# Editing a nanobody against citrate lyase subunit gamma

The target was citrate lyase subunit gamma from Synergistales, possibly just one domain of the protein. The site lay mostly on its strands and neighbouring loops, a surface that mixed hydrophobic, polar and charged side chains.

Target sequence: MIVHSAQAGSDGKSDCFVTVKPAETMEWKYQGRNSQLFATRTDSLIRETLDRYGSPKVCLIVEDFGALPFVIRARVEVALERALKERA

The binder was a nanobody of 117 residues, with three binding loops called CDR1, CDR2 and CDR3.

Starting sequence: QVQLAESGGGLVQPGGSLRLSCSASGGFFSIRDVGWYRQAPGKQRELVASIYSGFRVITNYADSVKGRFTISRDNVEKRVYLEMNNLKPEDTAVYYCNALFNNVEYWGQGTQVTVSS

Computed backbone of the complex, before any changes:
Amino acid sequence: MIVHSAQAGSDGKSDCFVTVKPAETMEWKYQGRNSQLFATRTDSLIRETLDRYGSPKVCLIVEDFGALPFVIRARVEVALERALKERA
Amino acid sequence: QVQLAESGGGLVQPGGSLRLSCSASGGFFSIRDVGWYRQAPGKQRELVASIYSGFRVITNYADSVKGRFTISRDNVEKRVYLEMNNLKPEDTAVYYCNALFNNVEYWGQGTQVTVSS
């Protein structure tokens, strides 16, 4: 499986910015506005999303600018889809 | 068009130090997600160090360079540096700056670092 670096989202109000890069292990970091308040919820959401995409060996960084959970999930999904895009 | 340029490479004796610099030309350059990679002859390109400059700065280093190399940034000059100390012959490689901006990867042309007696 080939992993490409990819990004999704923005640093705009109520959005989040997601970066995915190749790594030797599956790891993620959640940071940004109010991240300390929502860390447990958001870490679970990110992990669940990573597992749905095959638990890939990536470093995934989520910068939260006030996003609702469904926005975070969507941006993580798009970033992963871009990073894991099949090569034909 | 954005182009990255590395500088600071050269020939150095084992135990020596070098500081590499990465800068951009031809457009706006974001230093949010910048990395240094290296490629020795006959080997695959490998990550050396990366810096993600978001809400909090996240740095990452290859195990082989931890404690010897330091990645840093200068937002005013829009540069990223790799300070390499206690250099070893196995650090000999072409070093490349890499940045991810607007979902596009940018690579520099590389700078040669040679560690030899």

Residues are numbered sequentially along each chain, not by an antibody scheme. However plausible, all structures and binding effects here were computed, not measured. Each step applied its edits to the baseline, the best design up to that point, and was judged against it.

## CDR3 and CDR2 along the target's strands

Step 1, E to R at position 105 in CDR3, underperformed the starting baseline in silico by a wide margin. The glutamate had rested against target S5, and the variant could not be placed reliably on the target. The edit reversed a charge and lengthened the side chain, but that modest contact did not explain so large a loss.

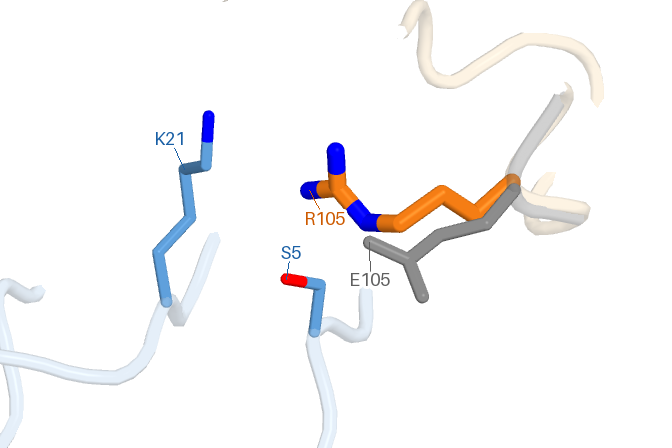
E to R at position 105, overlaid on the earlier pose, with the old side chain in gray, the new one in orange, and target S5 and K21 in blue. These views use one predicted model apiece and draw its polar contacts as dashes; some don't hold up in repeat predictions, and the text doesn't count them.

In step 2, Y to D at position 52 in CDR2 also greatly underperformed in silico. The tyrosine had lain against target T19, I61 and E63 and formed a hydrogen bond with E63. No dependable pose emerged with aspartate, which probably covered too little of this patch and brought a negative charge near the target's glutamate.

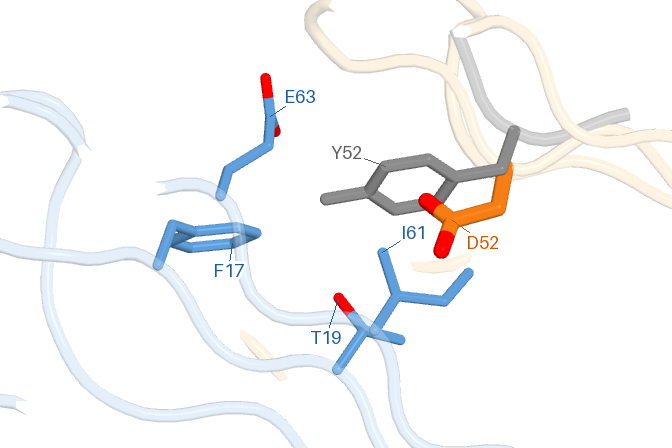
Y to D at position 52, overlaid on the earlier pose, with target F17, T19, I61 and E63.

Step 3 changed G to M at position 54 in CDR2, and the design underperformed heavily in silico. The glycine had only grazed target Q31 and E63, yet without it the binding arrangement became uncertain. Glycine fits tight spaces and allows unusual backbone angles, and the loop may have needed either property.

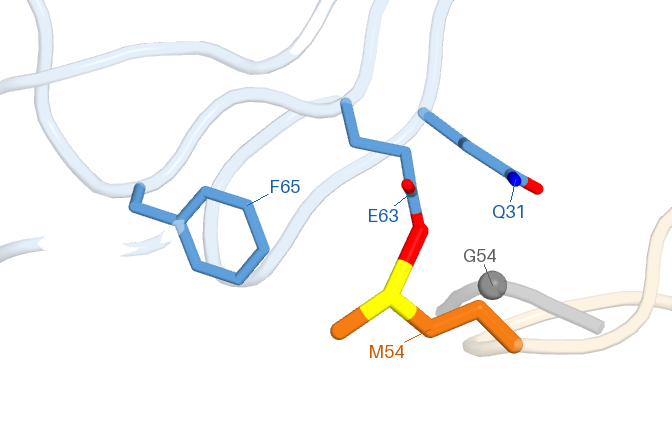
G to M at position 54, near target Q31, E63 and F65.

With F to L at position 55 in CDR2, step 4 outperformed the baseline in silico. The phenylalanine had leaned on target Q31 and G32, whereas leucine settled against target Q31, E63 and F65. Both formed hydrogen bonds through their backbone to target Q31 and E63. The smaller, branched side chain seemed to fit this corner better while leaving those bonds in place, and L55 was carried forward.

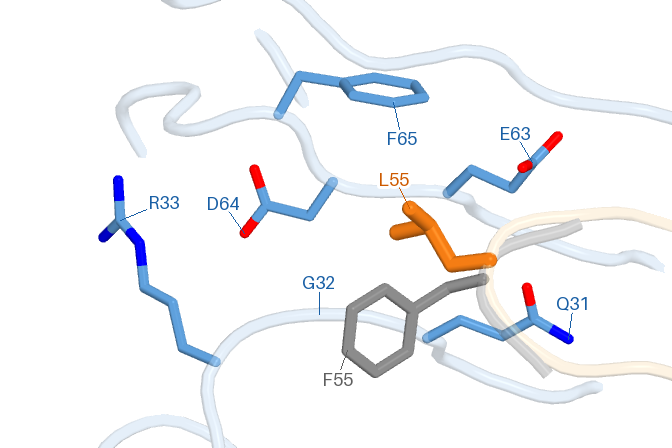
F to L at position 55, among target Q31, G32, E63 and F65.

Step 5 paired L to P at position 55 with L to F at position 100 in CDR3, and it underperformed sharply in silico. Binder L55 had supplied backbone hydrogen bonds, and binder L100 had touched target S5 and Q7. The variant had no trustworthy pose. Proline lacks an amide hydrogen and restricts the backbone, which made it a reasonable suspect, but this step could not separate the edits.

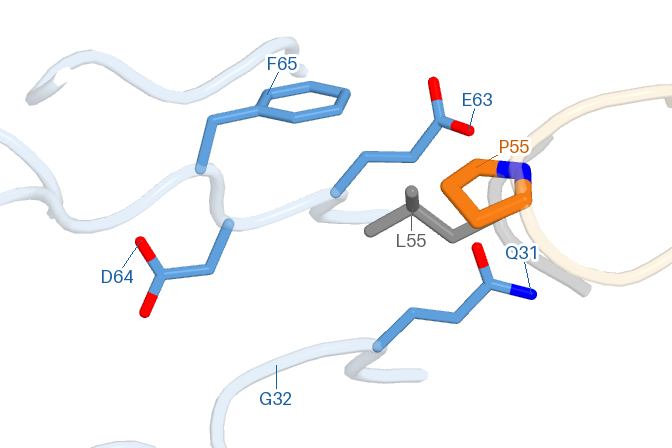
L to P at position 55, beside target Q31, E63 and F65.

## CDR1 at the acidic patch, and the neighbouring loops

Step 6, R to P at position 32 in CDR1, severely underperformed in silico. The arginine had formed salt bridges with target D11 and E63 while lying against target F17. Its long stem and positive tip suited an aromatic ring flanked by acids. Proline offered neither reach nor charge, a likely reason why no convincing complex was predicted.

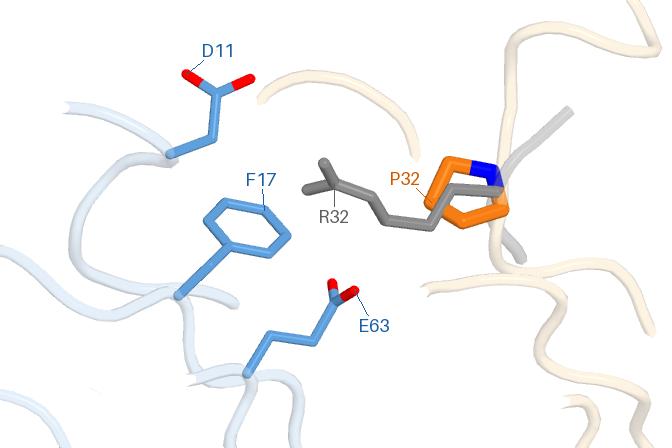
R to P at position 32, with target D11, F17 and E63.

In step 7, G to F at position 54 came with N to G at position 102 in CDR3, and together they underperformed in silico by a large margin. Binder G54 had barely reached the target, and binder N102 had only brushed target Q7. The variant's placement was unresolved. Crowding at position 54 would agree with step 3, although a more flexible CDR3 could also have contributed.

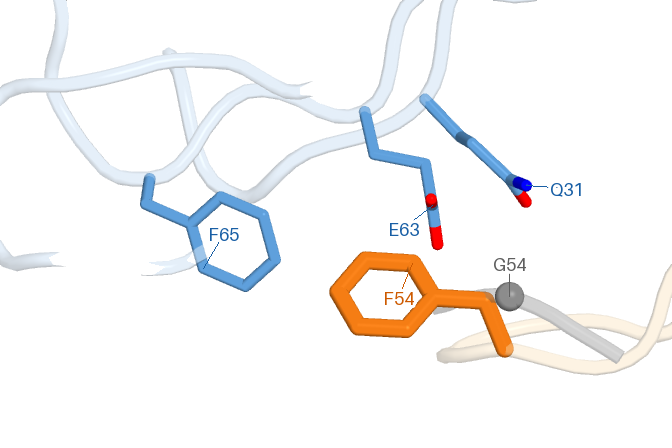
G to F at position 54, near target Q31, E63 and F65.

Step 8 combined Y to N at position 52 with L to Y at position 100 and greatly underperformed in silico. In this baseline, binder Y52 had made hydrogen bonds to target T19 and E63 and covered target I61, while binder L100 met target S5 and Q7. No reliable pose remained. Since asparagine is neutral, the result was consistent with a need for the tyrosine itself, though the second edit clouded that inference.

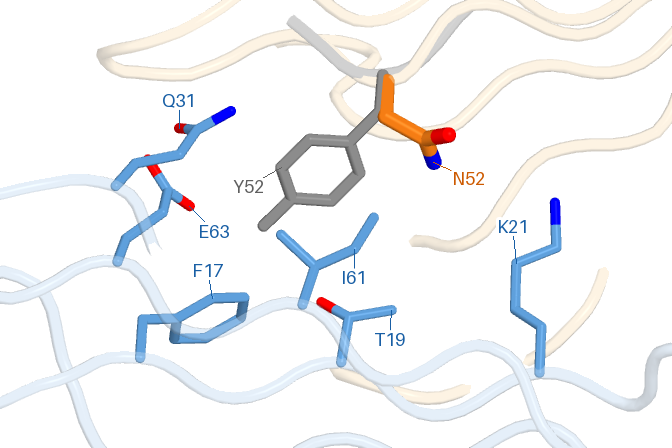
Y to N at position 52, overlaid on the earlier pose, with target residues including T19, I61 and E63.

## The target's N-terminal strand and the acidic patch

Step 9 made two CDR3 edits, L to F at position 100 and F to K at position 101, and outperformed the baseline in silico. Binder F100 kept the contacts with target S5 and Q7 and added A6. Position 101 only skimmed target Q7 before and after, and the backbone of binder N103 lost a hydrogen bond to that residue.

A flat ring may have covered the strand more fully, but the lysine could also have helped, and neither edit was tested alone. Both were carried forward. Because F100 was tolerated here, proline became the likelier cause of the loss in step 5.

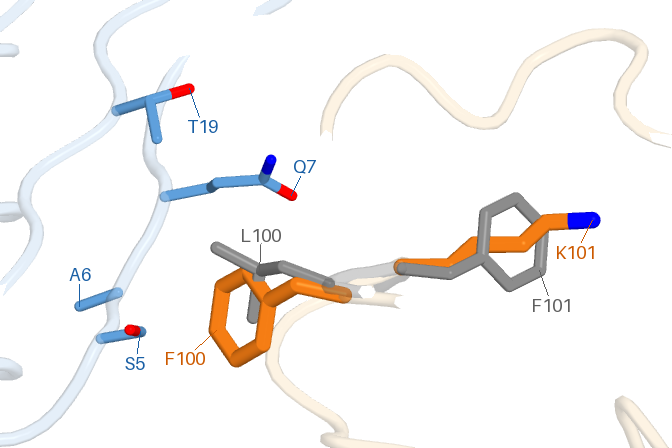
L to F at position 100 and F to K at position 101, with target S5, A6, Q7 and T19.

R to Y at position 32, in step 10, underperformed the new baseline heavily in silico. The arginine had still bridged target D11 and E63, and its replacement left the pose in doubt. Tyrosine could in principle lie against target F17, but it had no positive charge for the acids.

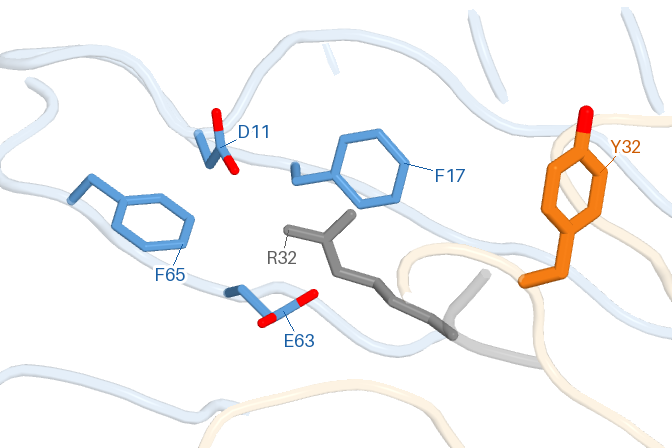
R to Y at position 32, overlaid on the earlier pose, with target D11, F17, E63 and F65.

Step 11 joined R to V at position 32 with N to Y at position 103 in CDR3, and it too underperformed severely in silico. Binder N103 had rested on target Q7 and formed a hydrogen bond to its backbone. The variant could not be positioned with confidence. Valine could not replace the arginine's salt bridges, and tyrosine may have been too bulky for the asparagine's place, but their shares of the loss were unknown.

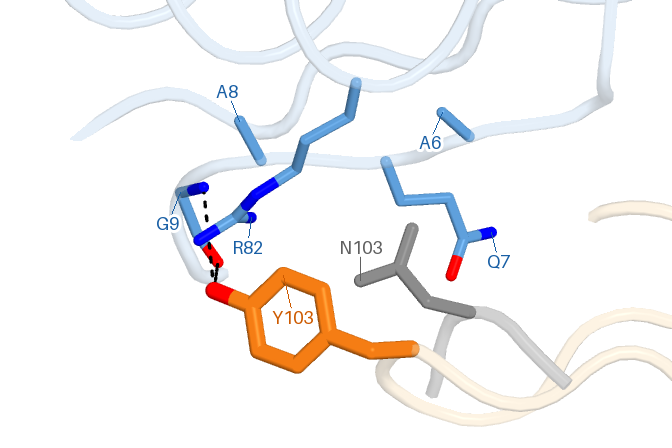
N to Y at position 103, near target A6, Q7, A8, G9 and R82.

## Around target K21 and the flanking strands

In step 12, D to E at position 33 in CDR1 and R to F at position 56 in CDR2 underperformed in silico. Glutamate preserved the aspartate's salt bridge with target K21. Binder R56 had made hydrogen bonds to the backbone of target Y30 and, through its own backbone, to target Q31. Phenylalanine made neither, although it lay against target K29, Q31 and I61.

Hydrogen bonds from binder Y52 to target T19 and from the binder L55 backbone to target Q31 also disappeared. The added packing apparently did not make up for a disturbed polar network, though either edit might have contributed.

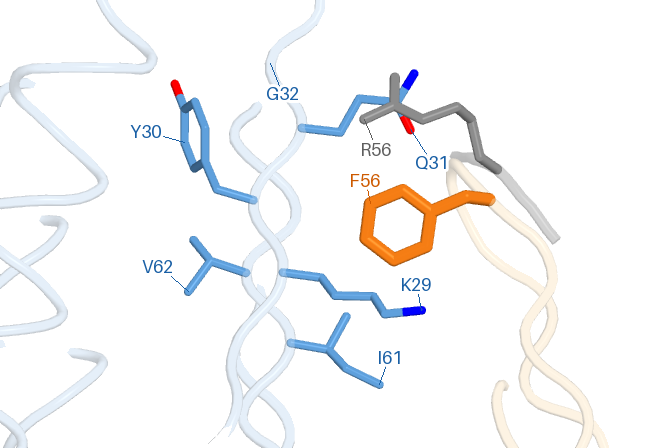
R to F at position 56, with target K29, Y30, Q31 and I61.

Step 13, D to L at position 33, outperformed the baseline in silico. Leucine gave up the salt bridge but stayed against target K21, which gained hydrogen bonds from binder S50 in CDR2 and binder N60 in the framework. Lysine has a hydrocarbon stem as well as a charged tip, so leucine may have suited the stem while freeing the tip for other partners. L33 was carried forward.

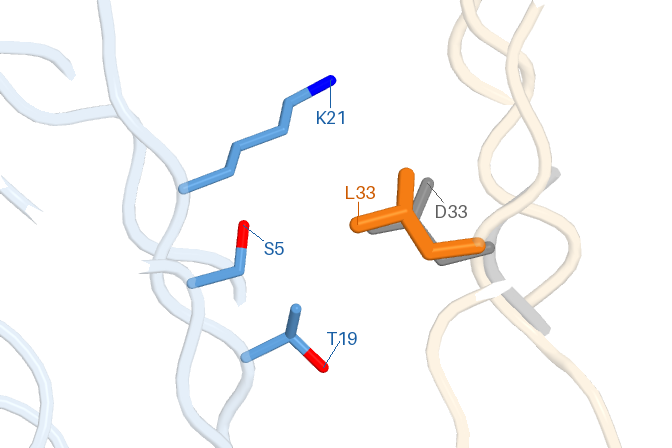
D to L at position 33, beside target S5, T19 and K21.

When step 14 changed F to T at position 100, the design underperformed sharply in silico. Threonine still touched target S5 and Q7 but no longer reached A6. This single edit supported the idea that a broad hydrophobic side chain suited the strand better than a small polar one.

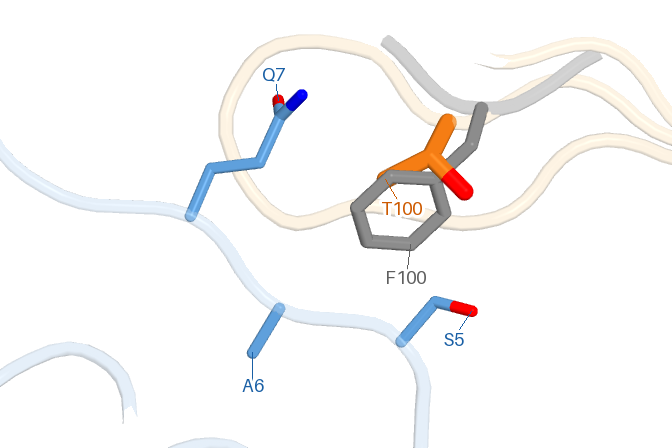
F to T at position 100, against target S5, A6 and Q7.

## The acidic patch and the strand around target Q31

Step 15 brought together R to I at position 32 and R to H at position 56, and underperformed in silico by a wide margin. Isoleucine lost the contacts with target D11, F17 and E63 and only grazed target Q7. Histidine stayed against target Q31 without the arginine's hydrogen bonds. The nanobody shifted, parting binder L55 from target F65 and removing the packing of binder N103 against target Q7. Weakening two anchors at once plausibly allowed that movement.

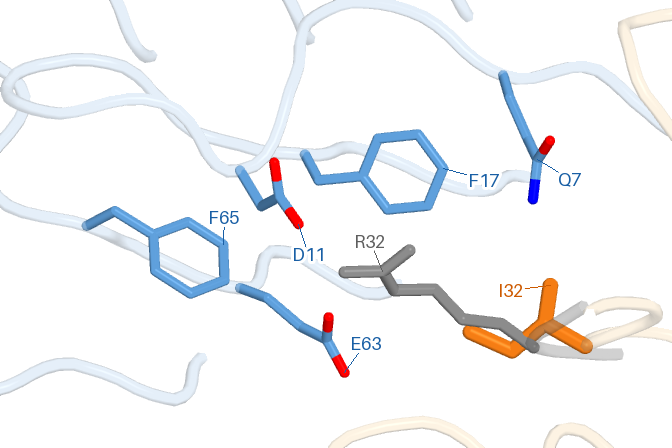
R to I at position 32, with target Q7, D11, F17 and E63.

In step 16, R to M at position 32 underperformed in silico, though less severely than the other edits there. Methionine kept the contact with target F17 but lost the salt bridges. New contacts appeared between binder L47, I58 and N60 and target P22, K21 and E27, respectively. Meanwhile, hydrogen bonds from binder L55 to target Q31 and binder R56 to target Y30 were lost, along with the packing of binder N103 against target Q7. Methionine seemed to imitate the arginine's flexible stem without replacing its charge.

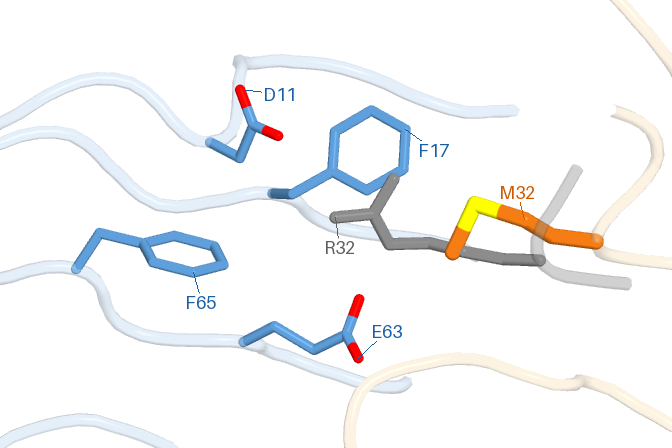
R to M at position 32, with target D11, F17, E63 and F65.

Step 17, L to M at position 55 with R to S at position 56, underperformed the baseline in silico. Methionine kept the leucine's contacts and added target G32 and D64. Serine formed hydrogen bonds with target Q31 through both backbone and side chain, but lost the arginine's packing there and its bond to the target Y30 backbone. That lost reach may have outweighed the extra contacts, although the edits were not tested separately.

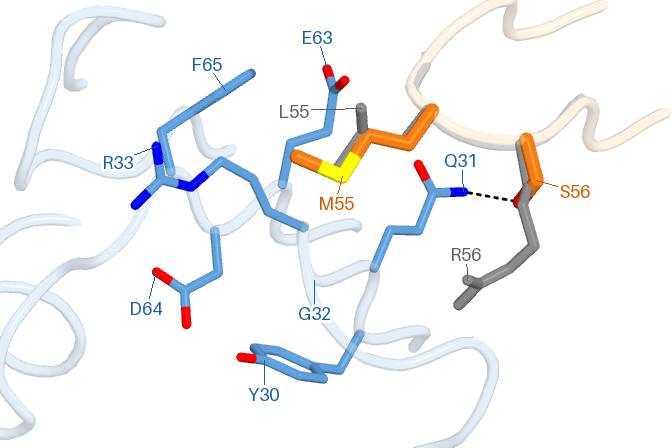
L to M at position 55 and R to S at position 56, with target Y30, Q31, G32, E63, D64 and F65.

## The whole interface

The best design was the baseline set in step 13. It carried F to L at position 55, L to F at position 100, F to K at position 101 and D to L at position 33. It greatly outperformed the starting nanobody in silico, and its interface was predicted with moderate confidence.

Final sequence: QVQLAESGGGLVQPGGSLRLSCSASGGFFSIRLVGWYRQAPGKQRELVASIYSGLRVITNYADSVKGRFTISRDNVEKRVYLEMNNLKPEDTAVYYCNAFKNNVEYWGQGTQVTVSS

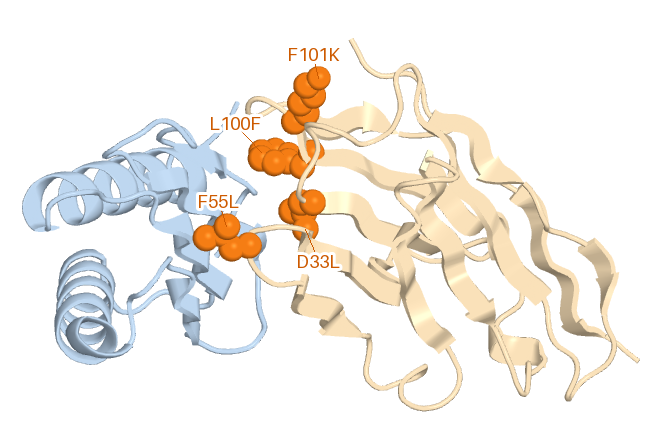
The final complex, with the target in pale blue, the binder in pale orange and the side chains that differ from the start as orange spheres.

Against this target, the predictions favored a long, positive side chain at binder position 32, where arginine reached target D11 and E63 across F17. They favored tyrosine at 52 for combined packing and hydrogen bonding, and glycine at 54. Leucine at 55 and arginine at 56 held CDR2 against the region around target Q31, partly through backbone hydrogen bonds. Target K21 was best served by leucine at binder position 33 with polar partners at 50 and 60. Along target S5 to Q7, the preferred design placed phenylalanine at 100 and kept asparagine at 103.

The predictions disfavored removing the charge at binder position 32, shrinking the rings at 52 or 100, adding bulk at 54 and putting arginine at 105. With less certainty, because those edits came in pairs, they also argued against proline at 55 and against replacing arginine at 56. Extra packing was not favored where it came with the loss of CDR2's hydrogen bonds.